Researcher: The target is a phage protein from Clostridium botulinum, possibly just one domain. Its sequence: MSMNADFQVILKKENDKGEIIDKPLTIVCQSKNPARMVDFHCECIGKNGQMLVGTFVEKAVEENLIVSPKNLIEQINESENVIELYAEIMKEVAEFSDNPKRYRLAKETSKLKDKEQSNK

The starting binder is a nanobody, numbered sequentially rather than by an antibody scheme: QVQLVESGGGSVQAGGSLRLSCVASGDTSGVKNLGWFRQAPGKEREGVAALSSLLGITYYADSVKGRFTVSLDNAKNTVYLQMNSLKPEDTALYYCAARRGWFFFGGGPGFYDYWGQGTQVTVSA

Where does it sit?

Modeller: Mostly through its CDR3 loop, against target helices bearing Met37, His41, Phe56 and the stretch from Ala87 to Asp98, and a target loop including Asn48 to Met51. Every structure and outcome here is computed, with nothing measured in a lab.

Researcher: Each round changes the template, the best binder so far. Its Gly107, in CDR3, has no stable target contact. Would you expect Gly107Ser to loosen the hold?

Modeller: Yes, the predicted hold loosens greatly, and no reliable bound arrangement emerges. The loop may need glycine's backbone freedom here.

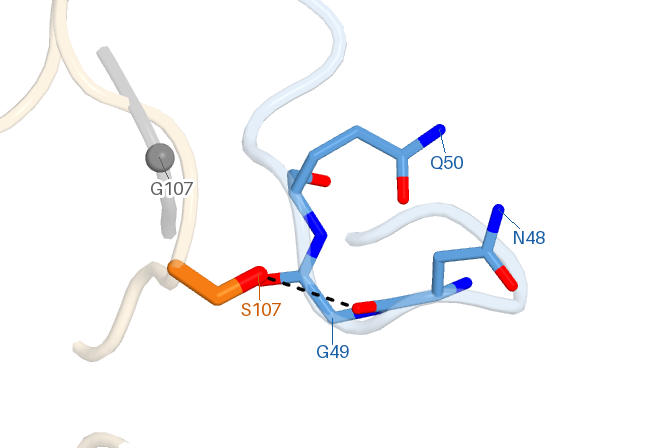
Gly107Ser near target Asn48, Gly49 and Gln50, with the old side chain gray, the new one orange and the target blue. Each close-up shows one of several predicted models, with close polar atoms joined by dashes; the text follows the consensus of the predictions, so the two can differ.

Researcher: Thr58, in CDR2, grazes target Asn48 and Gly49. Is the Thr58Ala version a better binder?

Modeller: No, they are predicted to be on par, so threonine stays. Alanine grazes the same pair, suggesting this side chain contributes little.

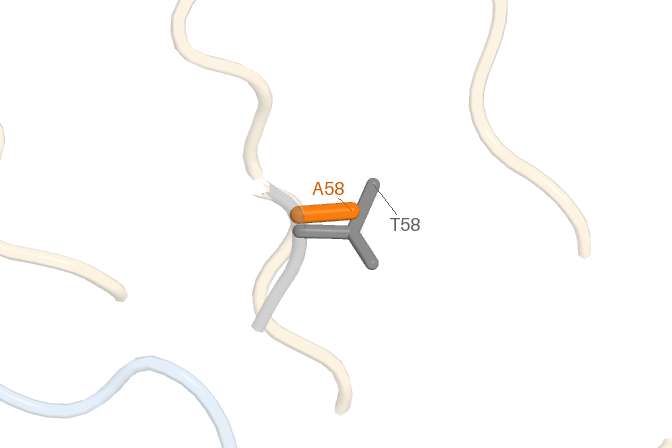
Thr58Ala, with no target residue near enough to draw.

Researcher: Back in CDR3, Phe105 rests on target Met90 and Ala94. Would Phe105Met outcompete the template?

Modeller: Yes, it is predicted to, and becomes the template. Methionine keeps both contacts, while binder Trp102 gains target Ser97 and binder Phe103 reaches Met90. A flexible hydrophobic chain may let its neighbours settle closer.

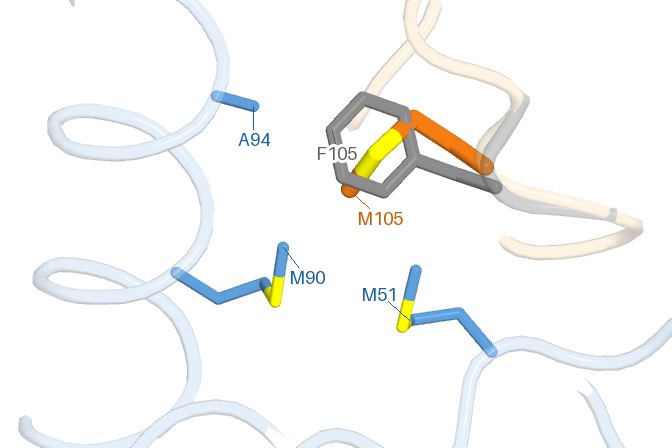
Phe105Met with target Met51, Met90 and Ala94.

Researcher: Gly108 has no lasting contact, and Gly110's backbone hydrogen-bonds to target Lys91. Is Gly108Phe/Gly110Trp likely to harm binding?

Modeller: No, it is predicted to help, and both changes are kept. Phe108 meets target Gln50 and Met90, and Trp110 covers Met90 and Lys91. Binder Met105 gains a backbone bond with target Met51, though the previous round's new contacts lapse. The rings probably bury more surface, but neither can be credited alone.

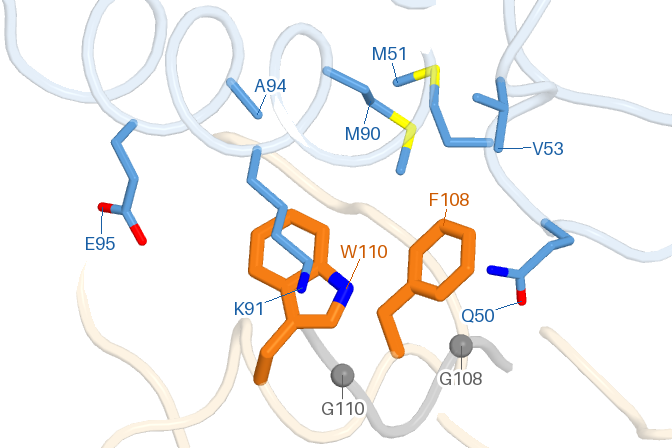
Gly108Phe/Gly110Trp with target Gln50, Met90 and Lys91.

Researcher: Arg100 only brushes target Asp98. Would Arg100Ser loosen the hold?

Modeller: No, the modelled hold tightens, and serine joins the template. It too only brushes Asp98. Binder Trp102 regains target Ser97 and binder Phe103 regains Met90, while binder Arg99 loses a salt bridge to target Glu95. Any benefit seems indirect.

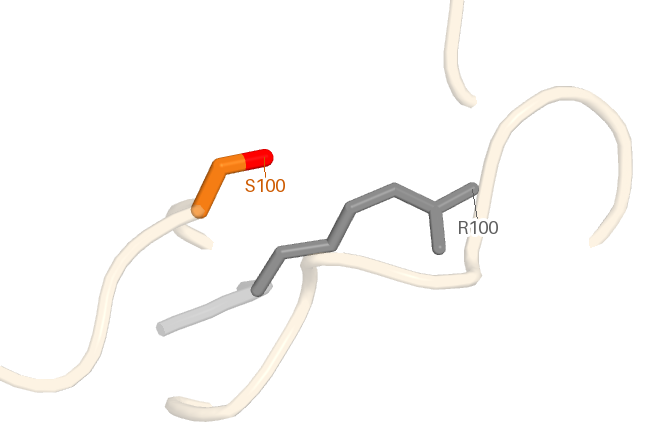
Arg100Ser, with no target residue close enough to show.

Researcher: Phe111 lies against target Ala94, and Asp113 skims target Lys91. Does Phe111Lys/Asp113Arg make a better binder?

Modeller: No, it is predicted to be far poorer, with no dependable placement on the target. Losing a hydrophobic contact or adding positive charges near Lys91 could be responsible; the two changes cannot be separated.

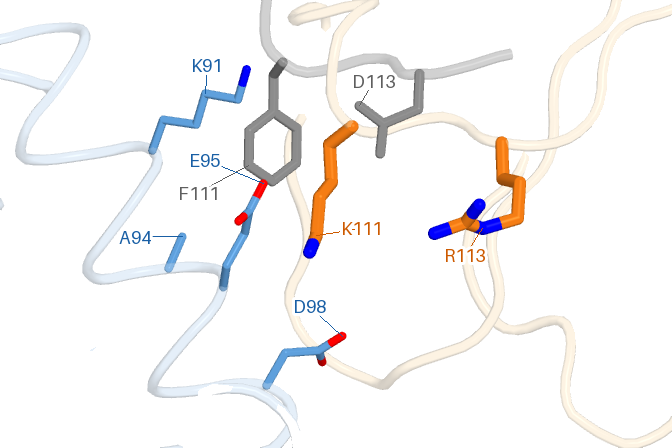
Phe111Lys/Asp113Arg with target Lys91, Ala94, Glu95 and Asp98.

Researcher: Phe104 hydrogen-bonds to target His41 through its backbone. Would Phe104Asn outcompete the template?

Modeller: No, it is expected to lose heavily. The backbone bond survives, but binder Trp102 and Phe103 let go of target Ser97 and Met90, respectively. The ring may brace this part of the loop.

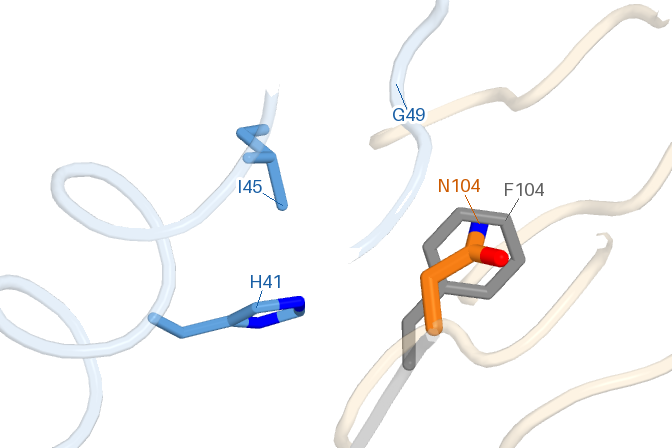
Phe104Asn with target His41, Ile45 and Gly49.

Researcher: Phe103 nestles among target His41, Met51, Phe56, Met90, Ala94 and Ser97. Gly107's backbone now bonds to target Gln50. Is Phe103Met/Gly107Asp likely harmful?

Modeller: Yes, it is predicted to harm binding. Met103 misses Met51 and Met90, Asp107 makes no consistent contact, and binder Met105 loses its backbone bond to Met51. Poorer pocket filling or a disturbed loop could explain it.

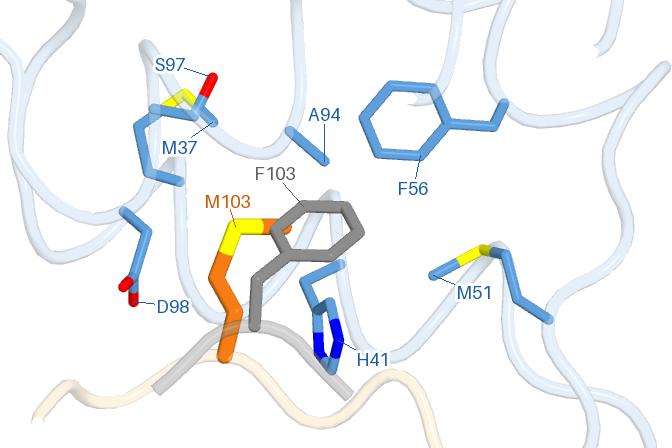
Phe103Met with target His41, Met51, Phe56 and Ala94.

Researcher: Returning to Phe104 and its backbone bond to target His41, would Phe104Leu loosen the hold?

Modeller: Yes, sharply, in the prediction. That bond remains, but the neighbours lose target Ser97 and Met90, as with asparagine. Hydrophobicity alone seems insufficient without the flat ring.

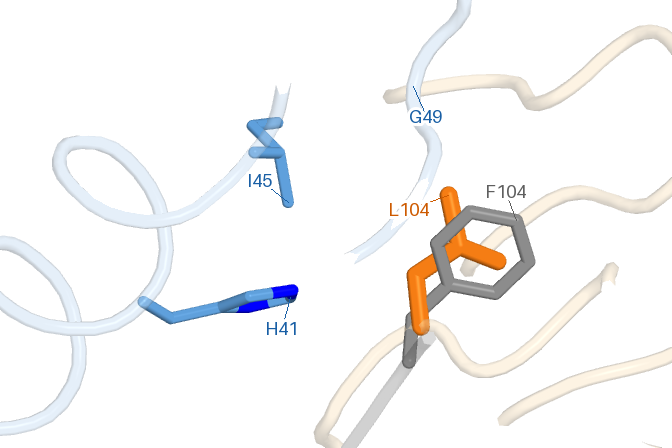
Phe104Leu with target His41, Ile45 and Gly49.

Researcher: Gly107 has that backbone bond to target Gln50. Is the Gly107Leu version a better binder?

Modeller: No, it is predicted to be much poorer. Leucine keeps the bond, though binder Phe111 leaves target Ala94. Such small shifts hardly explain the drop, but a need for glycine's flexibility would.

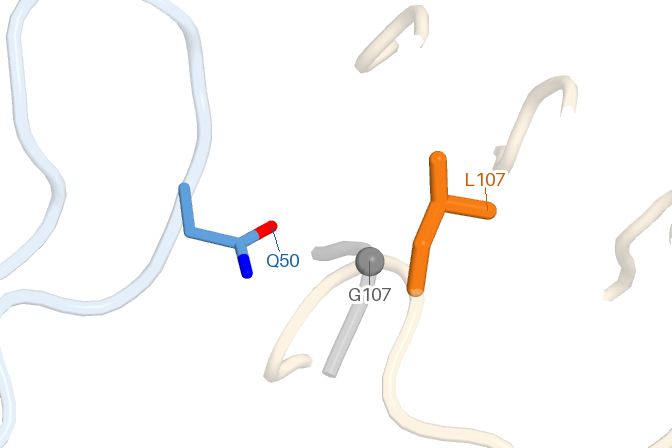
Gly107Leu with target Gln50.

Researcher: Met105 touches target Met51 and Met90 and pairs backbones with Met51. Would the reversion Met105Phe outcompete the template?

Modeller: No, it is expected to fall far behind. The ring touches both methionines and target Ala94, but the backbone bond goes, as do the neighbours' contacts with target Ser97 and Met90. Rigid bulk apparently crowds this spot.

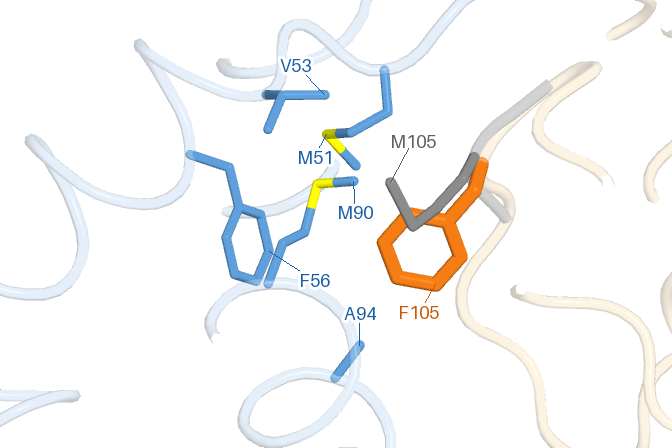
Met105Phe with target Met51, Met90 and Ala94.

Researcher: Gly106 lightly touches target Gly49 and Gln50. Is Gly106Asp likely harmful?

Modeller: Yes, predicted binding suffers badly. Aspartate leans on Gln50 and bonds to target Met51's backbone, but binder Met105 and Gly107 lose their backbone bonds to that loop. One new bond seems to displace two better ones.

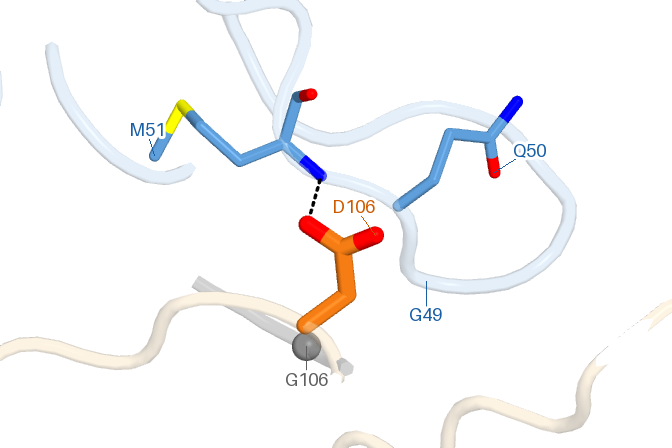
Gly106Asp with target Gly49, Gln50 and Met51.

Researcher: Asp113 just skims target Lys91. Would Asp113Glu loosen the hold?

Modeller: Yes, the computed hold loosens. The longer acid forms a salt bridge with target Arg102, and binder Arg99 forms one with target Glu95, yet binder Trp102 and Phe103 lose target Ser97 and Met90. Peripheral charge pairs may not repay lost central packing.

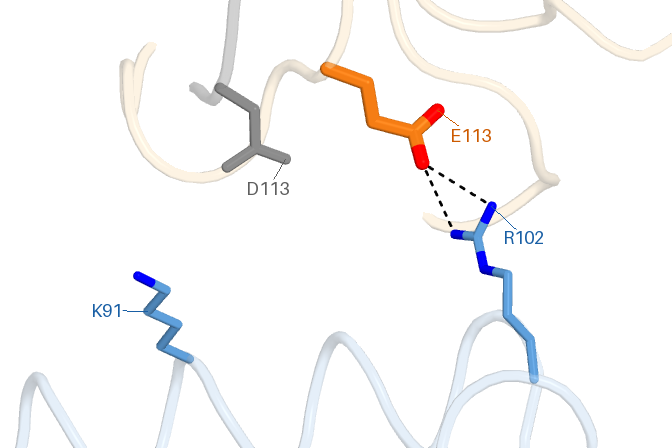
Asp113Glu with target Lys91 and Arg102.

Researcher: Consider Gly107 again, bonded to target Gln50. Does Gly107Asp alone give a better binder?

Modeller: No, a poorer one is predicted. Aspartate hardly reaches Gln50, binder Phe108 leaves it, and binder Met105 loses its bond to target Met51. This change could therefore account for the earlier loss alongside Phe103Met.

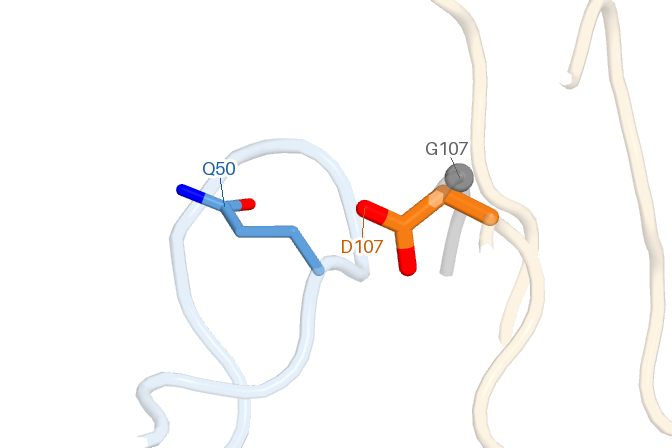
Gly107Asp with target Gln50.

Researcher: Phe103 fills its pocket by target Phe56, and Met105 holds target Met51 and Met90. Would the swap Phe103Met/Met105Phe outcompete the template?

Modeller: No, it is predicted to lose by a wide margin. Met103 misses Met51, Phe56 and Met90, while Phe105 lacks Met90 and the backbone bond to Met51. Met105Phe alone does similarly, so methionine's effect at 103 remains uncertain.

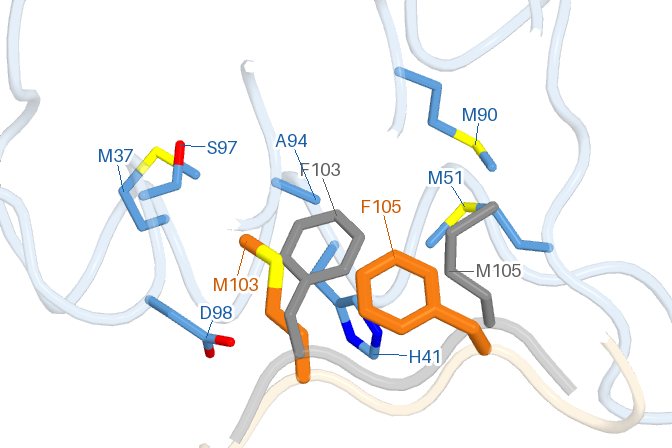
Phe103Met/Met105Phe with target His41, Met51, Met90 and Ala94.

Researcher: Phe108 now covers target Gln50, Met51 and Val53. Trp110 lies on target Ala87 and Met90, its backbone bonding to Lys91. Is Phe108Asp/Trp110Leu likely harmful?

Modeller: Yes, severely, by prediction. Asp108 finds no stable partner, and Leu110 only grazes Ala87 and Lys91. This largely hydrophobic patch probably suits broad rings, though each change's share is unknown.

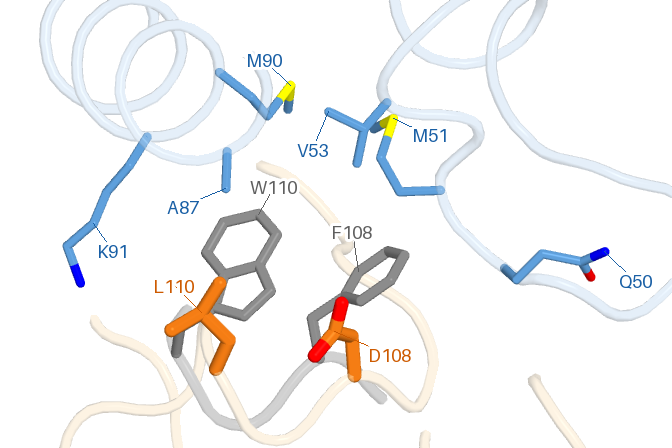
Phe108Asp/Trp110Leu with target Gln50, Val53, Ala87 and Met90.

Researcher: Besides filling its pocket, Phe103 bonds through its backbone to target Asp98. Would Phe103Trp loosen the hold?

Modeller: Yes, the predicted hold is far looser. Tryptophan reaches target Met37 and Phe40 and bonds to Ala94's backbone, but loses Met90 and the Asp98 bond. Binder Trp102 also stops resting on target Ser97 and Asp98. The bigger ring may wedge its neighbour away.

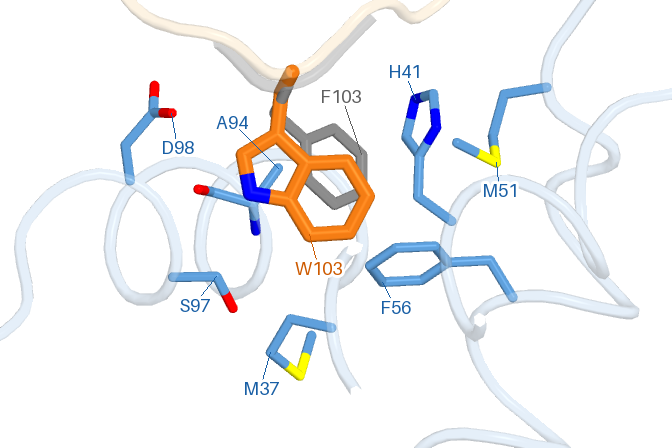
Phe103Trp with target Met37, His41, Phe56, Ala94 and Asp98.

Researcher: Phe104 has its backbone bond to target His41. Is the Phe104Tyr version a better binder?

Modeller: Yes, it is predicted to be better, and is kept. Tyrosine retains that bond, settles against target Ile45 and Gly49, and hydrogen-bonds to Gly49's backbone, although binder Trp110 loses its bond to target Lys91. The hydroxyl likely adds an anchor while preserving the ring.

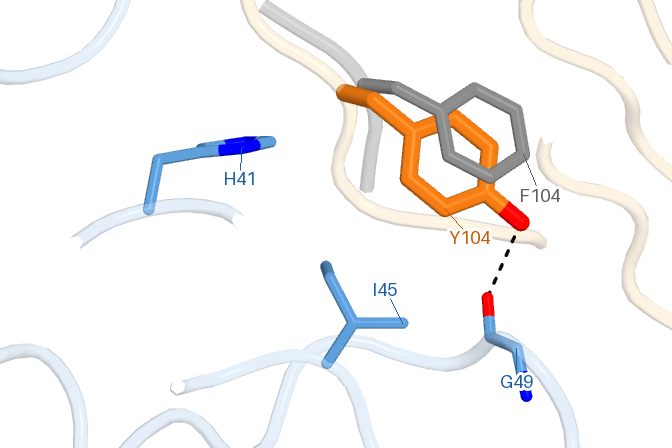
Phe104Tyr with target His41, Ile45 and Gly49.

Researcher: Which design is best overall?

Modeller: The one carrying Arg100Ser/Phe104Tyr/Phe105Met/Gly108Phe/Gly110Trp, with a confidently modelled interface and far better predicted binding than the start. Its sequence: QVQLVESGGGSVQAGGSLRLSCVASGDTSGVKNLGWFRQAPGKEREGVAALSSLLGITYYADSVKGRFTVSLDNAKNTVYLQMNSLKPEDTALYYCAARSGWFYMGGFPWFYDYWGQGTQVTVSA

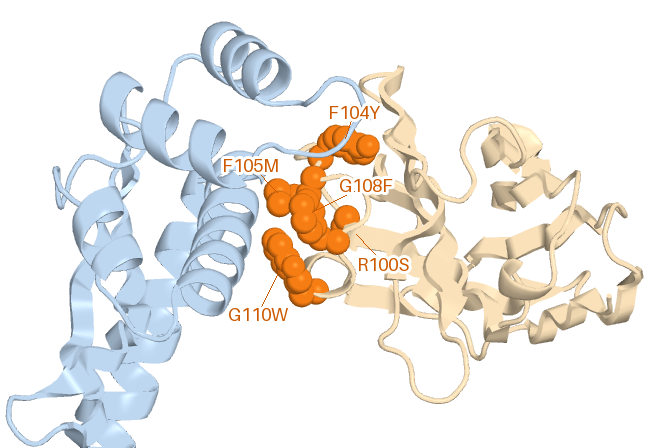
The final complex, with the target pale blue, the binder pale orange and the changed side chains as orange spheres.

Researcher: So what does this target want from a binder?

Modeller: The predictions favor a hydrophobic, largely aromatic CDR3 held by backbone hydrogen bonds. Binder Trp102 lies against target Met37, Val38, His41 and Ser97, and Phe103 fills the pocket by target Phe56 and Ala94. Binder position 104 does best with tyrosine, reaching target Gly49, and 105 with flexible methionine beside target Met51 and Met90. Binder Phe108 and Trp110, favored as a pair, cover target Val53, Ala87 and Met90. Around them, binder Phe111 meets target Ala94, Tyr59 rests on the target loop, and Arg99 pairs with target Asp98, while serine beats arginine at 100.

The predictions also favor keeping binder Gly106 and Gly107, and avoiding tryptophan at 103, non-aromatic residues at 104, phenylalanine at 105, and charged contacts gained at the expense of central packing.